Redesigning a nanobody against an antitoxin helix-turn-helix protein

The target was an antitoxin Xre-like helix-turn-helix domain-containing protein from Kiloniella.

Target sequence: MQKLSRCLVVTKAVFRASDNLGLRQEEIARILGLSRMTISRMKKGESLLKEKSKEFELAVLLIQLCHSLDIITGGDDKVSASWIRNPNTTLNEVPLELMYKITGLLCVVNYLNSRRSHL

Starting nanobody, numbered sequentially rather than by an antibody scheme: QVQLQESGGGLVQAGGSLRLSCAASEHTYGILLMGWFRQAPGKEREFVAAIFIFDDETYYADSVKGRFTISRDNAKRTQYLQMSSLKPEDTAVYYCAAITLRGLLSDDDELYYWGQGTQVTVSS

Modelled complex:
Amino acid sequence: MQKLSRCLVVTKAVFRASDNLGLRQEEIARILGLSRMTISRMKKGESLLKEKSKEFELAVLLIQLCHSLDIITGGDDKVSASWIRNPNTTLNEVPLELMYKITGLLCVVNYLNSRRSHL
Amino acid sequence: QVQLQESGGGLVQAGGSLRLSCAASEHTYGILLMGWFRQAPGKEREFVAAIFIFDDETYYADSVKGRFTISRDNAKRTQYLQMSSLKPEDTAVYYCAAITLRGLLSDDDELYYWGQGTQVTVSS
């Protein structure tokens, strides 16, 4: 409790990022490759993402996505949540649909990082 | 890699106040948490305060609760530690600390990136 760990920080941050993006537990589970039960337990504080696991890496990427999108939208969570659910002409897909696949998640992150670097 | 620059340390009388600042360099990857640790001579570095960037949730060591306030200015990528009601036992080098997304994906075991530290001295 007094000591912040890597796992605690990332687990806490991914749920906050997910809330800012308007993601439901089912969607978070699909993005991270975990069961809905595992997501529910983590949200209740009953477990943490395991350090150096693939799920941990995916969580960090999701947090990065939220961070980059927040910069682009000026901190408007409603705009961010809408953006991931609406078709994007450059990506040729709804961003959320891409986020369910590892390669798609990376594409969205790279796209957003490129967009923010031109601001 | 993030670079952290502290300022605002100095000498102050007991009961006085100081404000520490820490600016983070331009960085592609995000910072999740900024905070402060301190180290008195002959003691281990100890946690003082932290702020989560996503929701501004704050955490304080019991020894500073009610006297210290951490805040940030997102536009300037700067965090502040307002220290009030200072006591001689608050004397230490204060280090700005950050947890970054880049650091979290690194194989490095170090959790925090550290500034160089700023001396705070509280005289009786």
């Amino acid at each position: 409790m007094q000591k912040l760990s890597r796992c605690l920080v990332v687990t806490k941050a991914v749920f906050r990022a997910s809330d800012n993006l308007g993601l439901r537990q089912e969607e978070i589970a699909r993005i991270l490759g975990l069961s809905r039960m595992t997501i529910s337990r983590m949200k209740k504080g009953e477990s943490l993402l395991k350090e150096k696991s693939k799920e941990f890496e995916l969580a960090v990427l999701l947090i990065q996505l939220c961070h980059s999108l927040d910069i682009i939208t000026g901190g408007d969570d409603k705009v961010s949540a809408s953006w991931i659910r609406n078709p994007n002409t450059t990506l040729n897909e709804v961003p959320l649909e891409l986020m369910y696949k590892i390669t798609g998640l990376l594409c969205v992150v790279n796209y957003l990082n490129s967009r923010r670097s031109h601001l | 890699q993030v670079q952290l620059q502290e300022s605002g340390g100095g000498l102050v009388q007991a009961g006085g106040s100081l404000r520490l600042s820490c600016a983070a360099s331009e960085h592609t990857y995000g910072i999740l948490l900024m905070g402060w640790f301190r180290q008195a001579p002959g003691k281990e570095r100890e946690f003082v305060a932290a702020i989560f960037i996503f929701d501004d949730e704050t955490y304080y060591a019991d020894s500073v609760k009610g006297r210290f306030t951490i805040s940030r200015d997102n536009a300037k990528r700067t965090q502040y530690l307002q220290m009030s009601s200072l006591k001689p036992e608050d004397t230490a080098v204060y280090y700005c600390a950050a947890i970054t997304l880049r650091g979290l994906l690194s194989d490095d075991d170090e959790l925090y990136y550290w500034g160089q530290g700023t001396q705070v001295t509280v005289s009786s």

All structures, and every judgment of whether binding rose, fell or held steady, were computed rather than measured.

As a result of Y29F/L101E, the first round's replacements in the binder, predicted affinity rose. In CDR3, L101 had rested against target V60, I63 and Q64. Glutamate gave up target V60 but reached target H67 with a hydrogen bond, and binder D108 gained a salt bridge to target R6. Binder position 29 remained peripheral. The new polar contacts may have helped, though neither replacement was tested alone. This variant became the parent sequence.

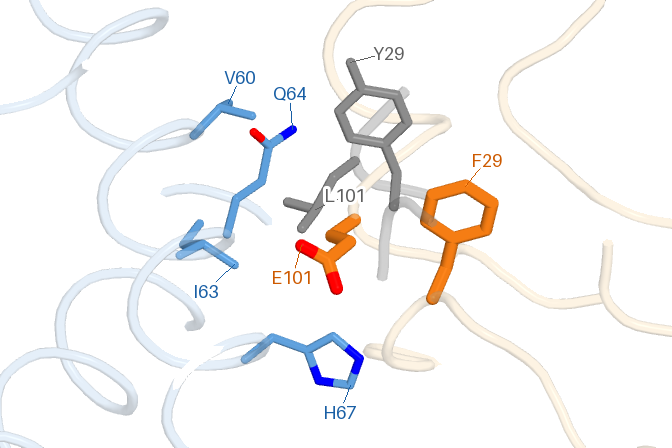
L101E and Y29F near target V60, I63, Q64 and H67, with old side chains gray, new ones orange and target residues blue. Throughout, dashed lines are the polar contacts of just the one model drawn; some don't hold up in repeat predictions, and the text doesn't count them.

For modelled binding, F54Y/E57S in round two was very harmful, and the parent sequence stayed. Tyrosine lay against target A13 and R16 as phenylalanine had, while serine reduced a salt bridge with target K12 to a hydrogen bond. Losing that charge pairing in CDR2 plausibly contributed.

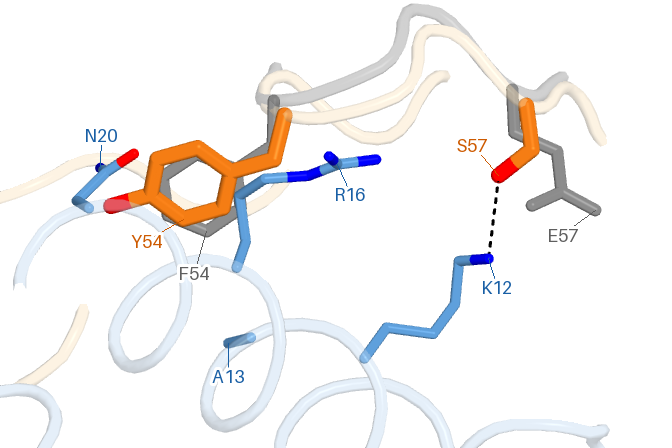
F54Y and E57S beside target K12, A13 and R16.

What L105F did to predicted binding in round three was reduce it sharply, so it was discarded. Leucine had fitted against target F56 and V60, whereas phenylalanine met target V60 and L61. The larger, rigid ring apparently could not sit where leucine had.

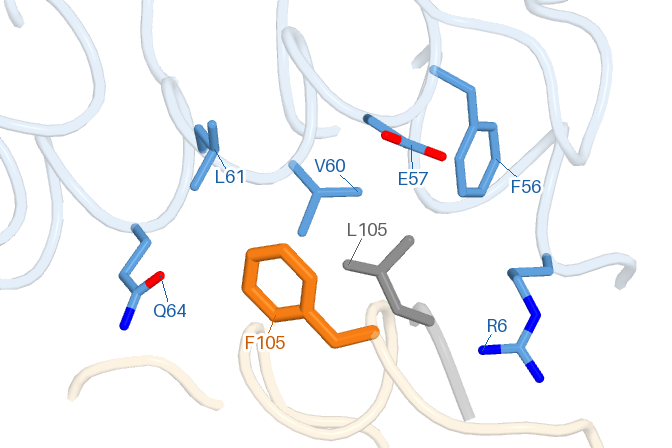
L105F among target F56, E57, V60 and L61.

In round four, the I99F/Y112L variant was predicted to perform far worse than the parent sequence and was dropped. Binder I99 had leaned on target V9, and Y112 had only grazed target L4. The variant could not be placed reliably on the target, leaving no new contacts to interpret.

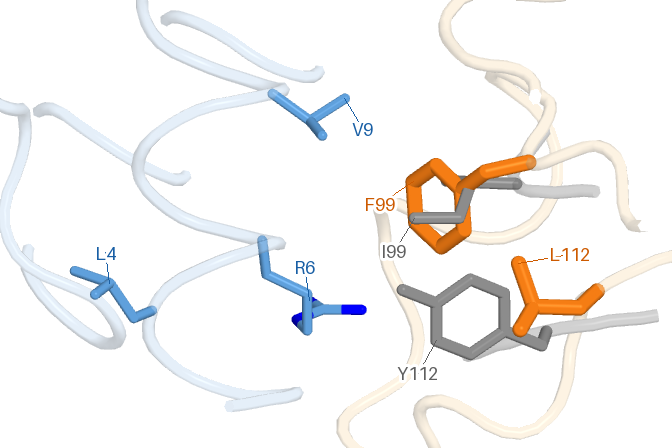
I99F and Y112L with target L4, R6 and V9.

Against the same parent sequence, Y59F/L104R was predicted to make a much poorer binder in round five. Binder position 59 still touched target L8. Arginine kept the backbone hydrogen bond to target R6 but lost leucine's contacts with target V9, V10 and V60, suggesting that a charged side chain suited this nonpolar patch badly. Neither replacement was kept.

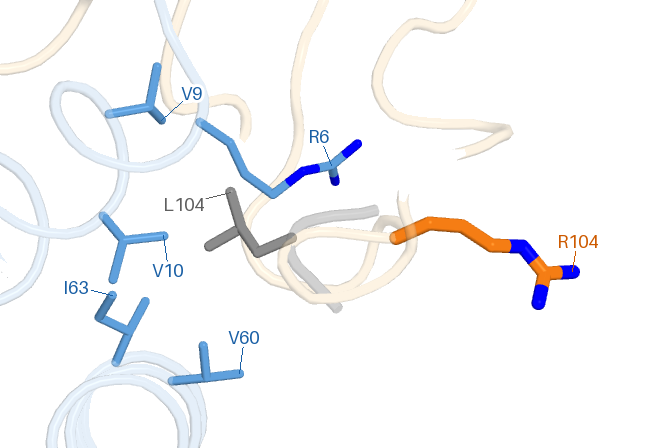
L104R near target R6, V9, V10 and V60.

On the sixth round's prediction, G30S/F52W would make binding much weaker, and the pair was set aside. Serine exchanged glycine's backbone hydrogen bond to target H67 for simple contact, while tryptophan stayed against target V9 and K12. Binder D55 lost its salt bridge to target K12 and L104 left target V60, so the harm may have been indirect.

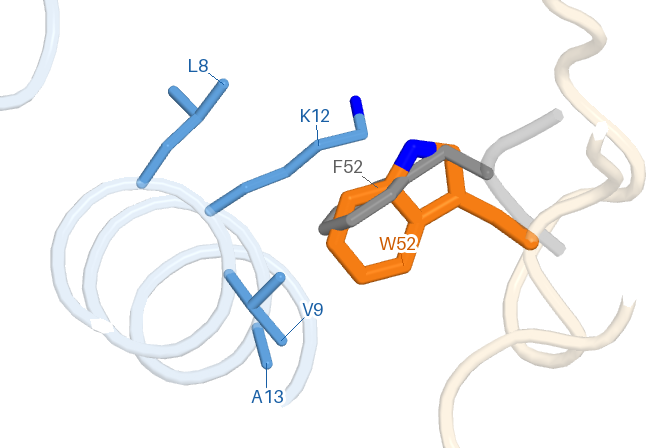
F52W beside target L8, V9, K12 and A13.

As a result of G30S/L32R in round seven, much of the predicted affinity was lost, and the parent sequence stood. Binder G30 had bonded to target H67, and L32 had covered target V9 and A13. No trustworthy arrangement of the new complex emerged, although burying arginine against those nonpolar residues would probably be costly.

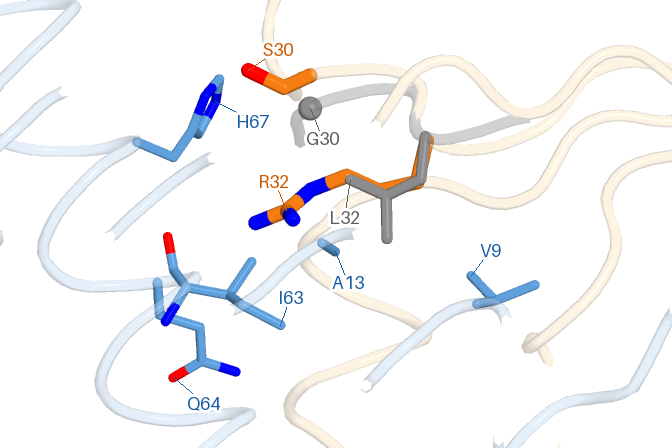
L32R and G30S laid onto the earlier design's pose, near target V9, A13 and H67.

For computed binding, L111F in round eight was harmful and was not retained. Both side chains lay against target R6, but with phenylalanine, binder L32 lost contact with target V9 and A13. The extra bulk may have shifted the interface, at a cost that a new salt bridge from binder E101 to target R116 did not repay.

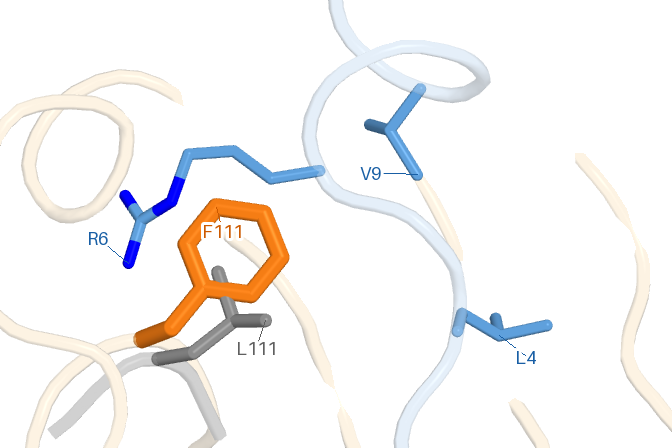
L111F with target L4, R6 and V9.

What Y59H/E101L did in round nine was greatly reduce expected binding relative to the parent sequence, which was kept. Histidine lost tyrosine's contact with target L8 and merely brushed target L4. The restored leucine still met target I63 and Q64 but no longer bonded to H67. This was consistent with a useful role for glutamate, without isolating it.

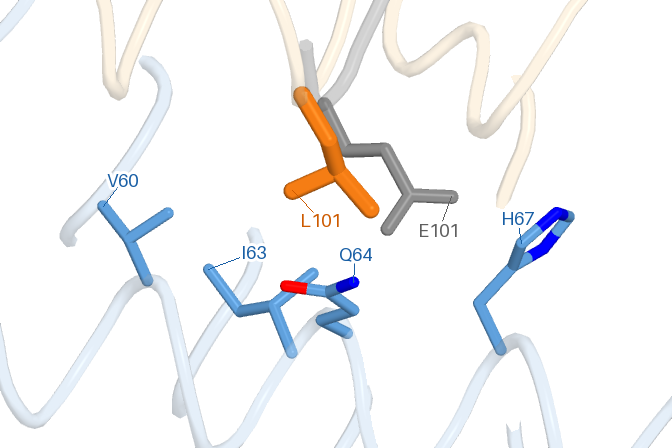
E101L beside target V60, I63, Q64 and H67.

In round ten, the G30R/S106F variant performed far worse than the parent sequence in the prediction and went no further. Arginine traded the backbone hydrogen bond to target H67 for a salt bridge with target D70, while binder position 106 kept its backbone bond to target R6. Binder L32 and L104 lost contact with target V9 and V60, respectively, which may have outweighed the new charge pair.

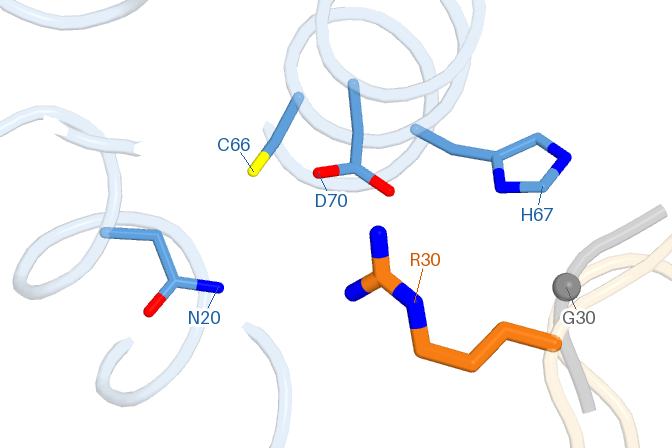
G30R near target C66, H67 and D70.

Against the parent sequence, L32Y/L105V was predicted to leave a far poorer binder in round eleven, and was rejected. Tyrosine retained target A13 but lost V9, and the shorter valine met target V60 and Q64 in place of F56 and V60. Either replacement could have loosened the hydrophobic fit.

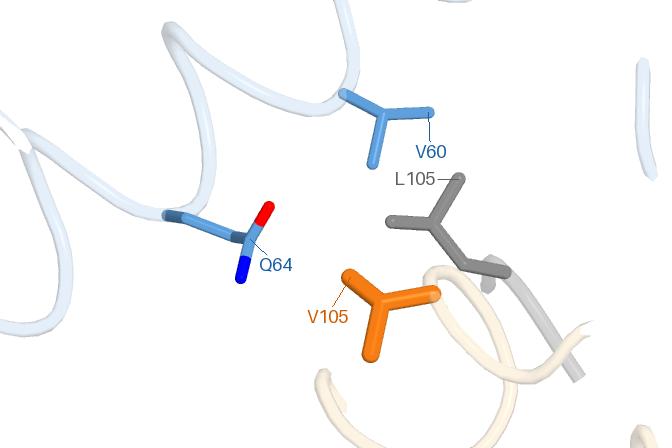
L105V near target V60 and Q64, with the old binder laid onto the new pose.

On the twelfth round's prediction, F29L/A50I would make binding far weaker, so neither was adopted. Binder F29 had only skimmed target H67 and R116, as A50 had target L4. The variant had no dependable bound model, and such light contacts did not explain the loss.

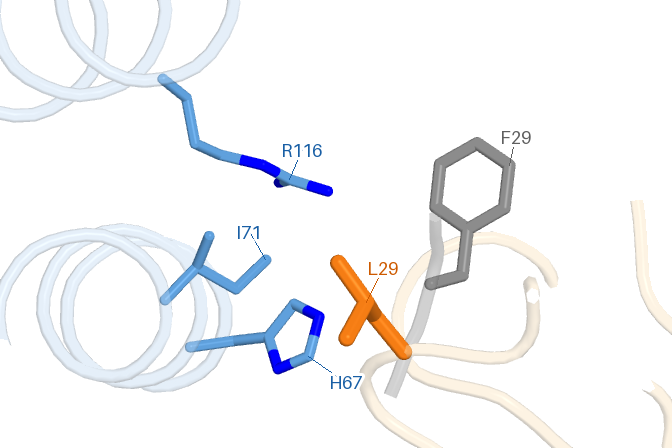
F29L laid onto the earlier design's pose, with target H67, I71 and R116.

As a result of F52L in round thirteen, predicted affinity was essentially neither gained nor lost. Leucine stayed against target K12 but gave up phenylalanine's contact with target V9, suggesting that an aromatic ring was dispensable here. The parent sequence kept F52.

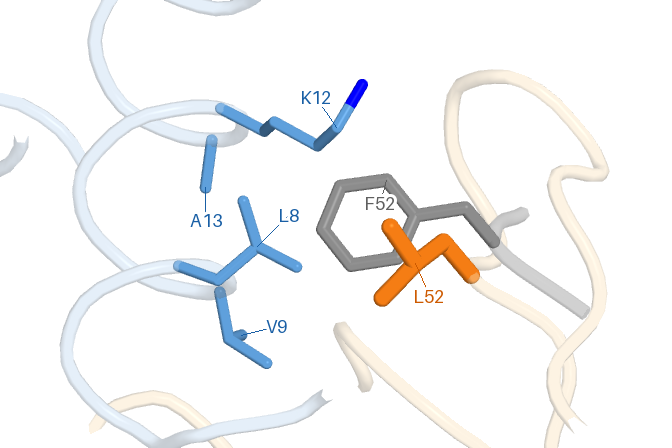
F52L among target L8, V9, K12 and A13.

For modelled binding, G30L in round fourteen was beneficial, and it entered the parent sequence. Glycine had offered target H67 a backbone hydrogen bond, whereas leucine laid a side chain against it. Binder E101 stopped packing against that histidine and gained a backbone hydrogen bond to target Q64. Nonpolar cover for the histidine ring may have explained the gain.

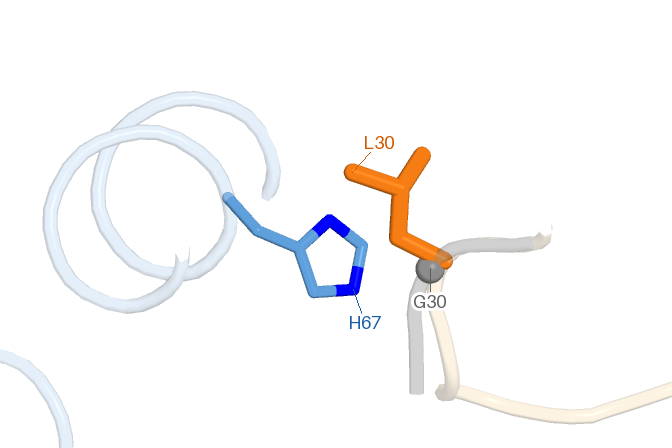
G30L beside target H67.

What L104I/L111M did to predicted binding in round fifteen was reduce it, leaving the new parent sequence in place. Isoleucine kept leucine's contacts and added packing against target R6 and V9, while methionine remained on target R6. However, binder L32 left target A13, I99 left target V9, and E101 lost its backbone bond to target Q64. Local gains seemingly came at the expense of the wider fit.

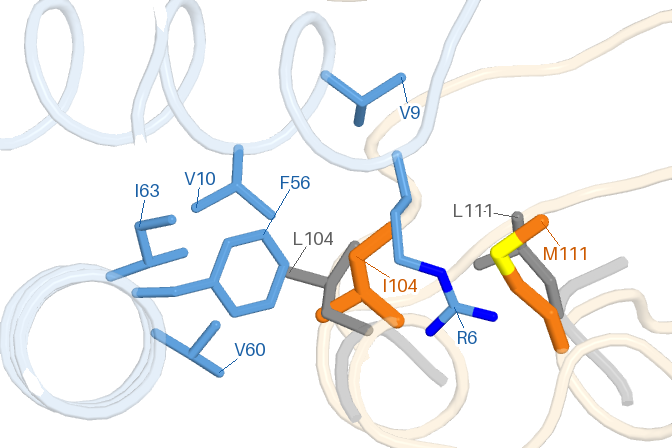
L104I and L111M near target R6, V9, V10 and V60.

In round sixteen, the F29Y/F54Q variant was predicted to perform better than the parent sequence and was carried forward. The restored tyrosine, like phenylalanine, scarcely reached target H67 and R116. Glutamine preserved the packing and backbone hydrogen bond with target R16 while releasing target K12 and A13. A flexible polar side chain may have suited these charged surroundings, but the two replacements' effects were not separated.

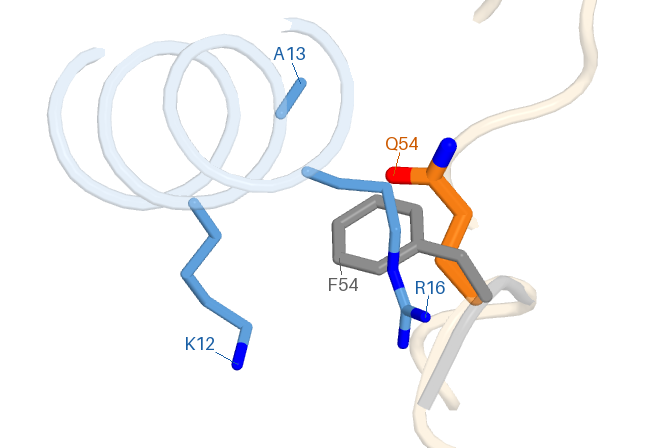
F54Q with target K12, A13 and R16.

That variant was the best overall. It differed from the start by G30L/F54Q/L101E, was predicted to bind far better, and had a confidently modelled interface.

Final sequence: QVQLQESGGGLVQAGGSLRLSCAASEHTYLILLMGWFRQAPGKEREFVAAIFIQDDETYYADSVKGRFTISRDNAKRTQYLQMSSLKPEDTAVYYCAAITERGLLSDDDELYYWGQGTQVTVSS

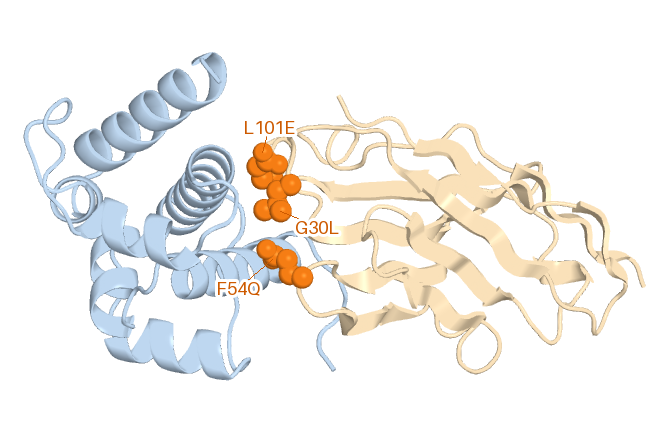
The whole final complex, with the target pale blue, the binder pale orange and side chains that differ from the start as orange spheres.

The predictions favored a closely fitted hydrophobic center: binder L32 against target V9 and A13, I99 against target V9, L104 against target V10 and V60, and L105 against target F56 and V60. Leucine was preferred to phenylalanine at binder positions 105 and 111, whereas position 52 accepted either. The clearest single gain came from leucine at binder position 30, against target H67.

Around that center, the favored design offered polar partners: binder D55 and E57 for target K12, D108 and the CDR3 backbone for target R6, Q54 for target R16, and E101 for target Q64. The predictions argued against adding aromatic bulk or positive charge at binder positions 32, 99, 104 and 105 wherever tried, and against removing the acids at 57 and 101, although most of that evidence came from paired replacements. A new salt bridge brought no predicted improvement when the central hydrophobic contacts were disturbed along with it.